# Substitutions in a minibinder against a TIGR03086 family protein

The target is a TIGR03086 family metal-binding protein from Actinomycetes.

Target sequence: MNSTISSRYRRLSQQLSAAVDDLPTEAWNAPTPCEGWTVRDVLQHIVDTQRDFLGRHVDLEPATGEVRRDWENVRTLAQSVLADERGATSFEGFFGPTTIAEVVDRFYGMDLLVHRWDIARGAGTTAHQRLDDTDAAHYLEAARSHGDTLRMDGICGPEVPAPVDATTGERLLAFLGRDPRS

Starting binder sequence: SELEERIEILQKIVNKNFGDDEDGREIRRLLREIRKAIREADGGKFSDEDIEFILRNLKRVFDLMVKNFISYFYEAVLFYGEVSKELERNRK

Backbone model:
Amino acid sequence: MNSTISSRYRRLSQQLSAAVDDLPTEAWNAPTPCEGWTVRDVLQHIVDTQRDFLGRHVDLEPATGEVRRDWENVRTLAQSVLADERGATSFEGFFGPTTIAEVVDRFYGMDLLVHRWDIARGAGTTAHQRLDDTDAAHYLEAARSHGDTLRMDGICGPEVPAPVDATTGERLLAFLGRDPRS
Amino acid sequence: SELEERIEILQKIVNKNFGDDEDGREIRRLLREIRKAIREADGGKFSDEDIEFILRNLKRVFDLMVKNFISYFYEAVLFYGEVSKELERNRK
């Protein structure tokens, strides 16, 4: 069991659920910093990618088609997988042997952090816009290791200059092409 | 070579996760073309035509992989970038 990855996922997923629970009804259709995506679309993306990844490794129940319910279902499954031996299941990844836990943390954990900000910005919910410094530092280190590759392939837009007094969360957002104080 | 090793990893992923349907057959055909182009490059150096051919076929492989499994998107994007960098370092 890897308590660090499991604990990070639990924390990040709980924070996203809290942000979603606080959404006003009218906010679901609001545009976000992800061009062309509403708040609903961002959450659907989180659901779709995690369901698809986990479904390659474990059995899934069918999606309900309701994005909030599907989010709660997929995060419950992910937390269960990360908490038991399935998280250490080894398979051939694009960059060599890896595990379910490592892939979830590297890609889908970063999504939970960054897209919570996208959702909260779209919804105007200030309470959910601060990114935890430790989690942001973890993902900023990973993002910098991929540097120009991330920008070449369109994962993020051009880096935005970070504010002089930026928090670590603001530095991560700026690195990924988002203006944290726009 | 490093490129050959990268394509071998991709081949293993495809062998495990894609069957013999139309998409699986096309992915395997494209991978054969990519491997051939890499192995035939003069002294491990790539012309502009070689680079364009390899990247075009690799993008098509990833379009088909992502069509079947959307979760491949992040890995495919990063892998494509790494191949592009390696080809550029070995441009004629």

All structures and binding changes here are computed from predicted interfaces, and none is measured.

## Design 1: Y74E

The predicted affinity conferred by Y74E trails far behind that of the baseline, which is the starting binder. Y74, on binder helix 4, hydrogen bonds to target H45 and D111 and rests against target F107, Y108 and D111. With glutamate, the binder has no reliably predicted pose. Losing the ring while bringing a negative charge toward target D111 is a plausible cause.

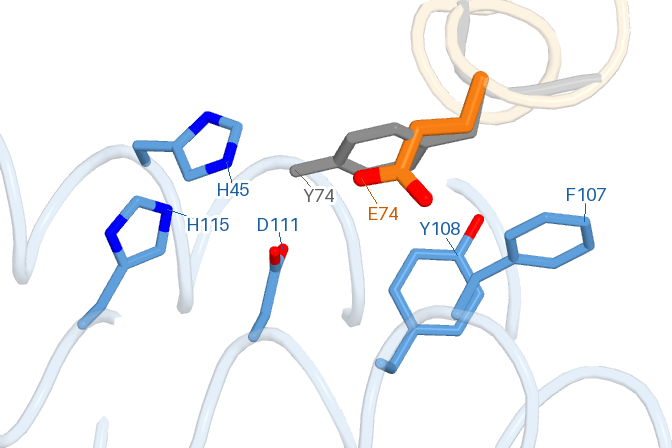
Y74E overlaid on the baseline pose, with the old side chain gray, the new one orange, and target H45, F107, Y108 and D111 blue. Only one of the repeated predictions is pictured each time, with dashes for its possible hydrogen bonds; the text follows the consensus of the predictions, so the two can differ.

## Design 2: S71W

The S71W variant's engagement with the target is predicted to fade sharply. Binder S71, on helix 4, makes backbone hydrogen bonds with target D52 and Y108, further hydrogen bonds with D52 and R56, and contact with F53. No dependable pose emerges with tryptophan, probably because the indole cannot fit where serine sits so snugly.

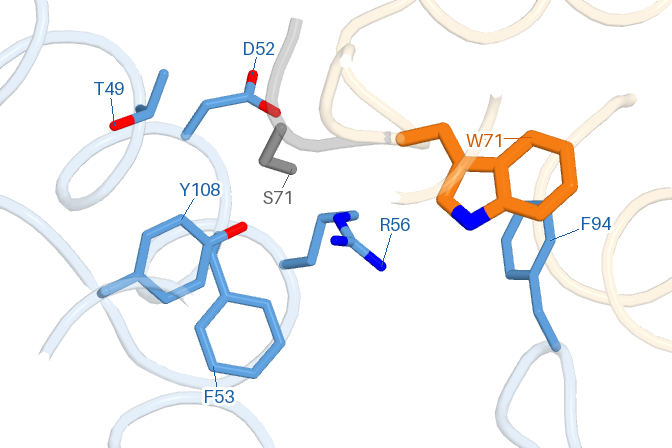
S71W overlaid on the baseline pose, with target D52, F53, R56 and Y108.

## Design 3: Y72K

If the binder is given Y72K, it is expected to bind far worse. Y72, on helix 4, lies against target R56 and F94, where a ring can suit both a guanidinium group and another aromatic. The lysine variant cannot be placed with confidence. Lysine lacks that flat face and may be repelled by the arginine.

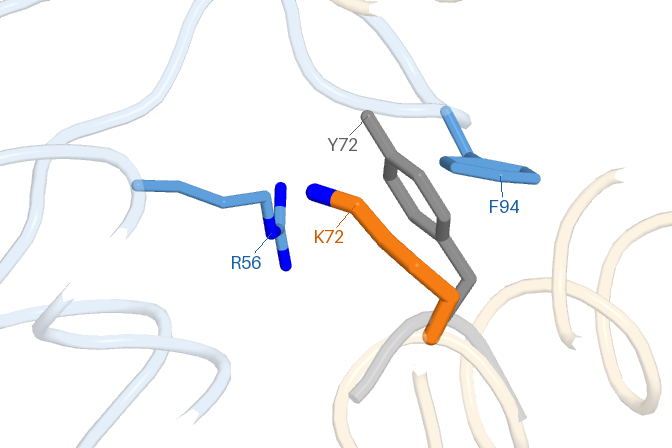
Y72K overlaid on the baseline pose, beside target R56 and F94.

## Design 4: I13M

Think of I13M as a downgrade to predicted binding. On binder helix 1, I13 covers target E92, G93 and F94, whereas methionine keeps only F94. Binder L10 also loses target F94, and binder Y74 loses its hydrogen bond to target H45, although binder V77 gains target L150. The branched isoleucine seems to seat this stretch better than a flexible chain does.

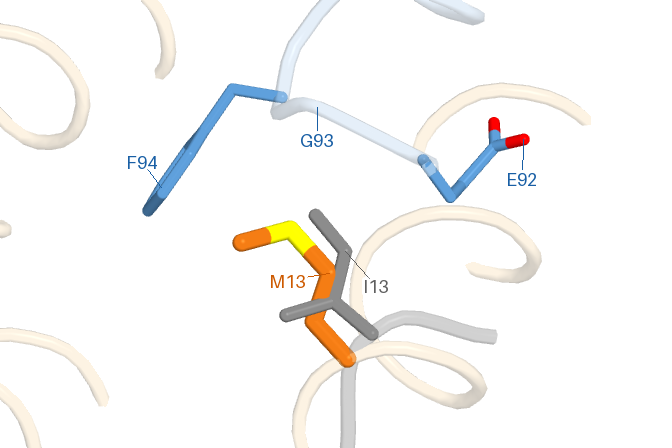
I13M beside target E92, G93 and F94.

## Design 5: Y72R

The modelled affinity with Y72R falls far below that of the baseline. Tyrosine's packing against target R56 and F94 gives way to an uncertain pose, even though arginine has a planar end group. Both cationic replacements fare alike, suggesting a need for the ring, an intolerance of positive charge near target R56, or both.

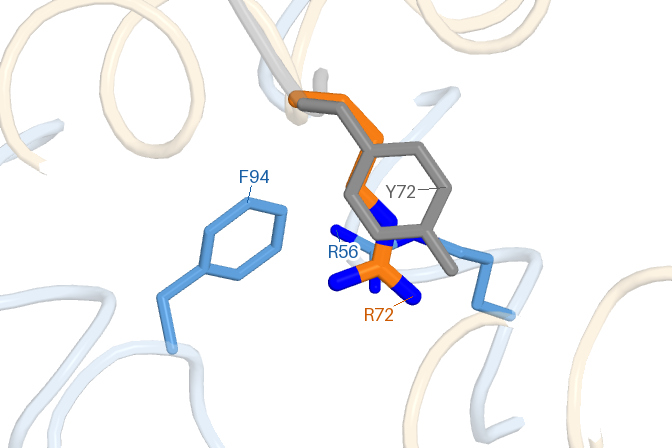
Y72R overlaid on the baseline pose, beside target R56 and F94.

## Design 6: V77N

The V77N variant's predicted engagement remains about steady. Valine, on binder helix 4, touches target D153 and I155, while asparagine touches target M152 instead. One modest contact patch appears to compensate for the other, and the baseline keeps valine.

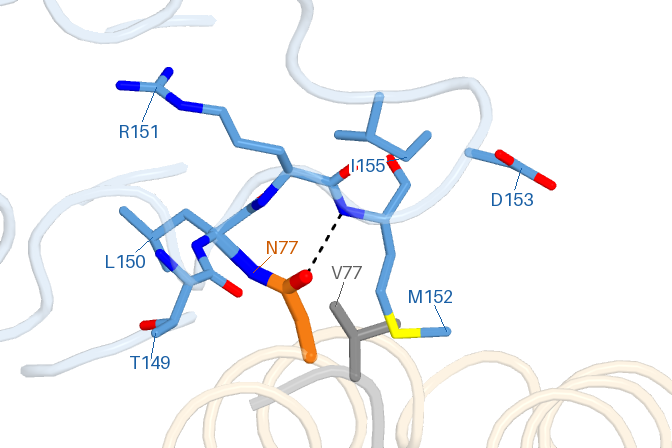
V77N with target M152, D153 and I155.

## Design 7: K12R

Given K12R, the binder is predicted to bind the target better. Lysine on helix 1 only grazes target E92, but arginine lies against it and forms a salt bridge. The charge is unchanged, so the gain probably comes from the reach and broader hydrogen-bonding edge of the guanidinium group. K12R joins the baseline.

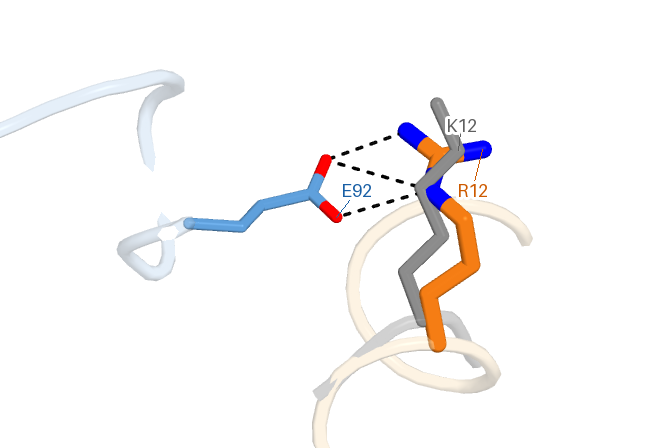
K12R beside target E92.

## Design 8: A76V

Think of A76V as a neutral substitution for modelled binding. Alanine on binder helix 4 scarcely reaches target F94, and valine makes full contact. Binder M65 also gains that ring, but binder L10 and F62 lose it. The added bulk seems to redistribute the packing without improving it, and alanine stays.

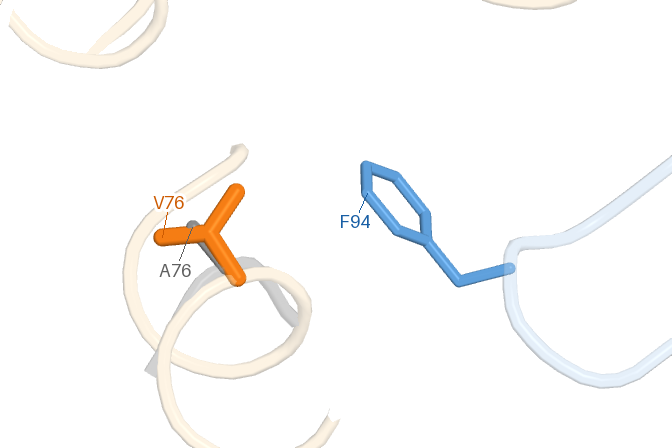
A76V beside target F94.

## Design 9: S71R

The computed affinity conferred by S71R trails the baseline's by a wide margin. In this baseline, binder S71 hydrogen bonds with target D52 and Y108 and sits against D52 and F53. Arginine could in principle pair with the aspartate, yet no trustworthy pose results. As with tryptophan, size is the likely obstacle.

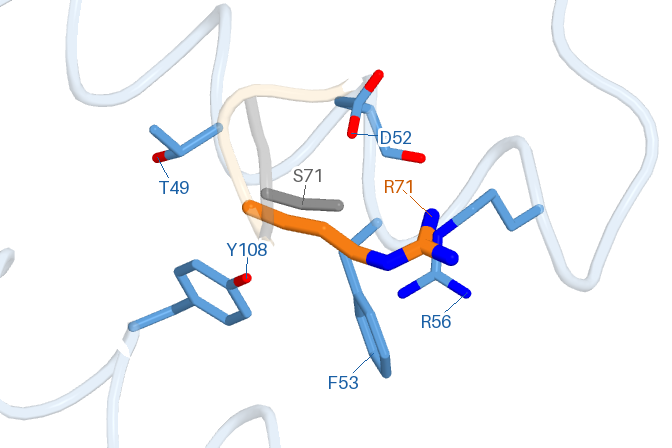
S71R overlaid on the baseline pose, with target D52, F53, R56 and Y108.

## Design 10: S71W with R12 present

The S71W variant's modelled engagement again fades steeply, now on the baseline carrying K12R. Serine's hydrogen-bonded fit at target D52 and Y108 is replaced by an unresolved pose. The salt bridge on binder helix 1 apparently cannot make up for a bulky residue here.

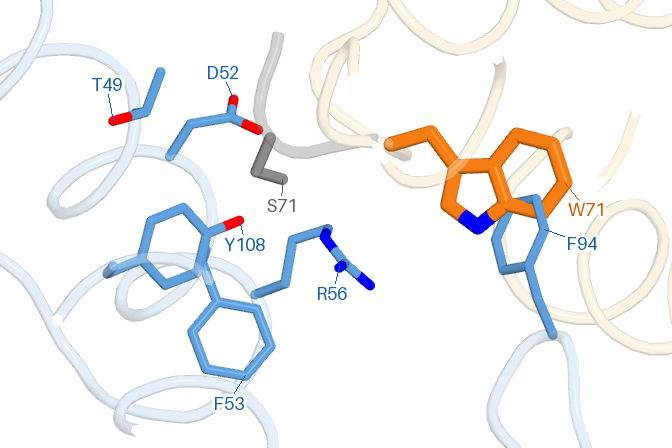
S71W overlaid on the pose of the K12R baseline, with target D52, F53, R56 and Y108.

## Design 11: L78I

If the binder is given L78I, it is expected to bind about as well as before. Both isomers, on helix 4, contact target F95, F107, H146 and L150, and binder E75 adds a contact with target F95. This largely hydrophobic patch seems to accept either branching pattern. Leucine is retained.

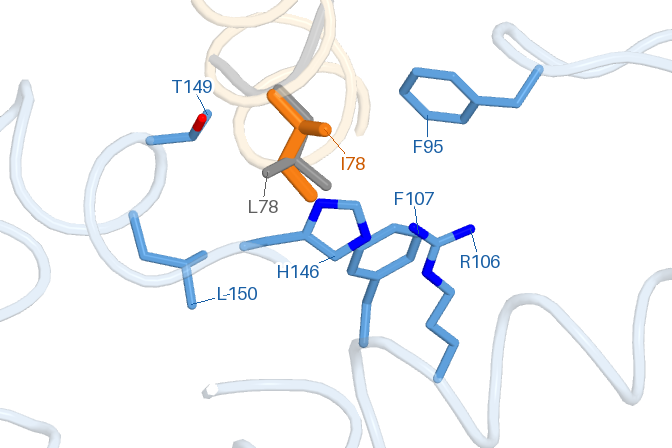
L78I among target F95, F107, H146 and L150.

## Design 12: G81K

G81K amounts to a downgrade in predicted binding. Glycine on binder helix 4 just brushes target T149, while lysine extends to target M152. The added contact does not explain the decline, though placing a charged, flexible chain against methionine may carry a cost.

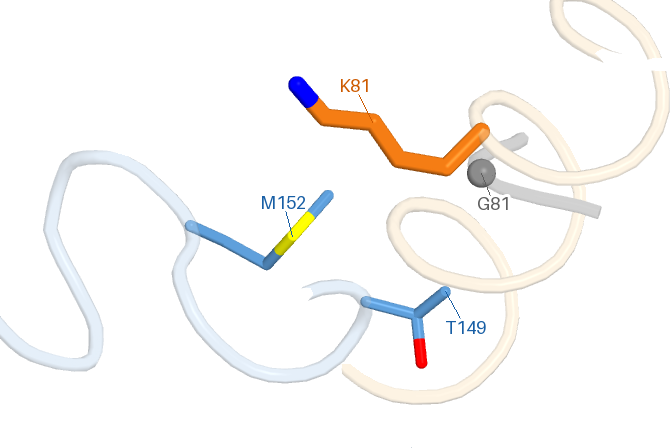
G81K with target T149 and M152.

## Design 13: K85Y

The predicted affinity with K85Y lags far behind the baseline's. Binder K85, on helix 4, hydrogen bonds to target T149 in the starting complex but only skims it in this baseline. Tyrosine finds no consistent partner, and binder S71 loses its backbone hydrogen bond to target Y108. The local change seems too small for such a drop, so the distant loss may reflect a shift in how the helix sits.

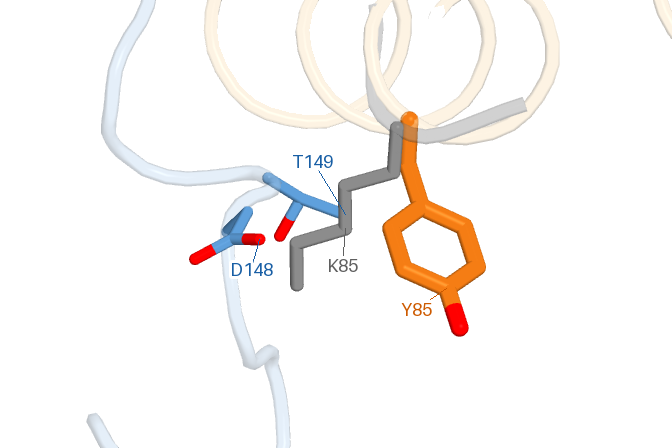
K85Y near target D148 and T149, with the baseline binder overlaid on the variant's pose.

## Design 14: F62L

The F62L variant's engagement with the target is predicted to intensify. Phenylalanine on binder helix 3 presses against target F94, which leucine hardly reaches. Meanwhile, binder M65 gains contact with F94, and binder Y74 with target I155. The smaller residue may let its neighbours settle more favorably. F62L is carried forward alongside K12R.

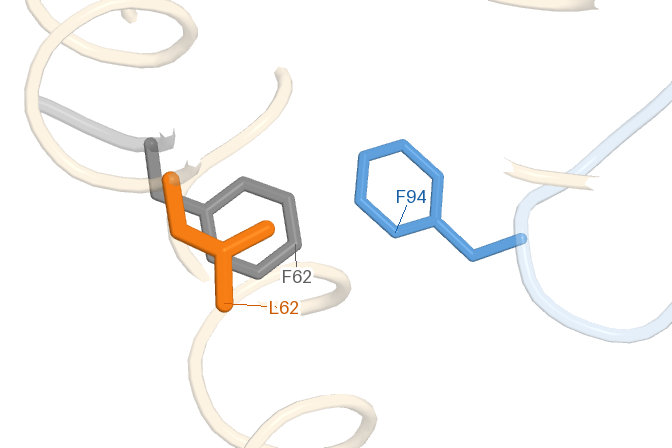
F62L beside target F94.

## Design 15: F73E

With F73E, the binder is expected to bind the target better. On helix 4, phenylalanine's contact with target I155 is exchanged for a hydrogen bond from glutamate to target H45. The carboxylate also comes close to the like charge of target D111, but the new bond apparently outweighs both that repulsion and the lost packing. F73E enters the baseline.

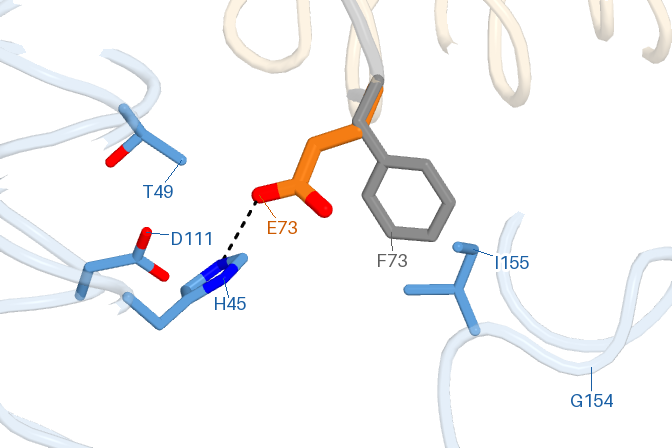
F73E with target H45, D111 and I155.

## Design 16: N15D

Think of N15D as neutral for computed binding. Neither asparagine nor aspartate at this helix 1 position holds a lasting contact with the target, which probably explains why the added charge matters so little. The baseline keeps asparagine.

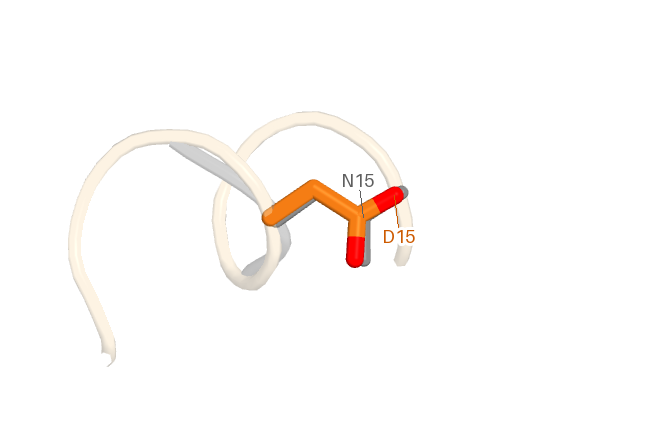
N15D, with no target residue near enough to be drawn.

## Design 17: N17E

The predicted affinity conferred by N17E roughly equals that of the baseline. Asparagine and glutamate on binder helix 1 both make only glancing contact with target R56. No salt bridge appears despite the opposite charges, and the substitution is not kept.

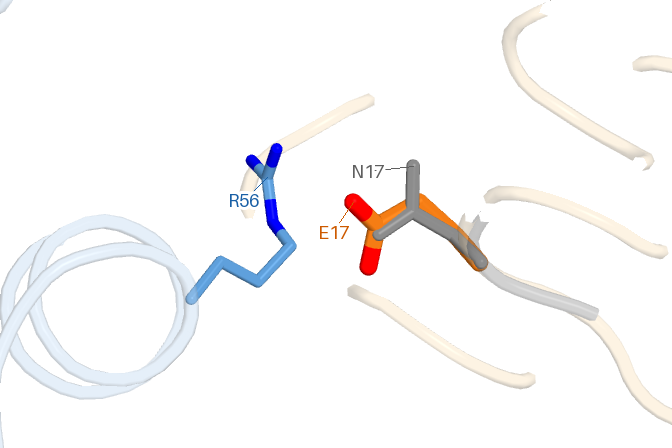
N17E beside target R56.

## The binder with K12R, F62L and F73E

Design 15 is the best overall, combining K12R, F62L and F73E. Its predicted binding is far better than that of the starting binder, and its interface is modelled with confidence.

Final binder sequence: SELEERIEILQRIVNKNFGDDEDGREIRRLLREIRKAIREADGGKFSDEDIEFILRNLKRVLDLMVKNFISYEYEAVLFYGEVSKELERNRK

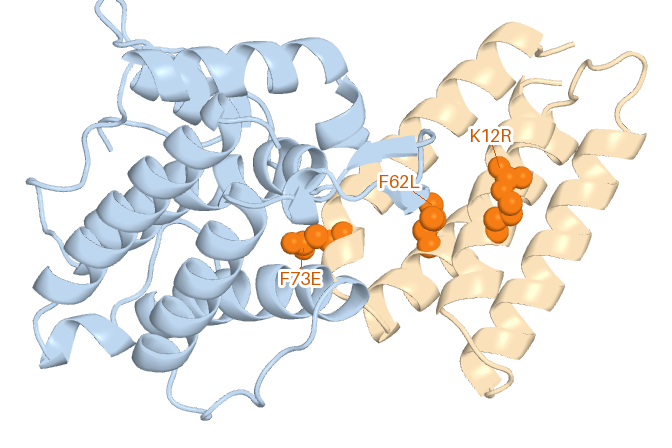
The whole final complex, with the target pale blue, the binder pale orange, and the side chains from K12R, F62L and F73E as orange spheres.

## What this target wants from a binder

The predictions favor a closely fitted start to binder helix 4. Binder F69 and I70 lie against target D52, and a small, hydrogen-bonding serine at 71 engages target D52, R56 and Y108. Tyrosine is favored at 72, against target R56 and F94, and at 74, against target F107, D111 and I155, although only charged replacements are tested at either. Glutamate is preferred to phenylalanine at 73, where it reaches target H45.

Around target F94, the predictions favor a hydrophobic cradle of binder I9, L10, I13, M65 and F79, with isoleucine over methionine at 13 and leucine over phenylalanine at nearby 62. Arginine at binder position 12 adds a salt bridge to target E92. Binder E75 lies against target F94 and F107, and either leucine or isoleucine at 78 suits target F95, F107 and H146. Binder positions 15, 17, 76 and 77 tolerate the substitutions tried, without gain.

The predictions disfavor bulky residues at binder position 71, positive residues in place of the ring at 72, glutamate at 74, lysine at 81 and tyrosine at 85. Charge appears useful where the side chain reaches a specific partner while the main aromatic packing stays intact.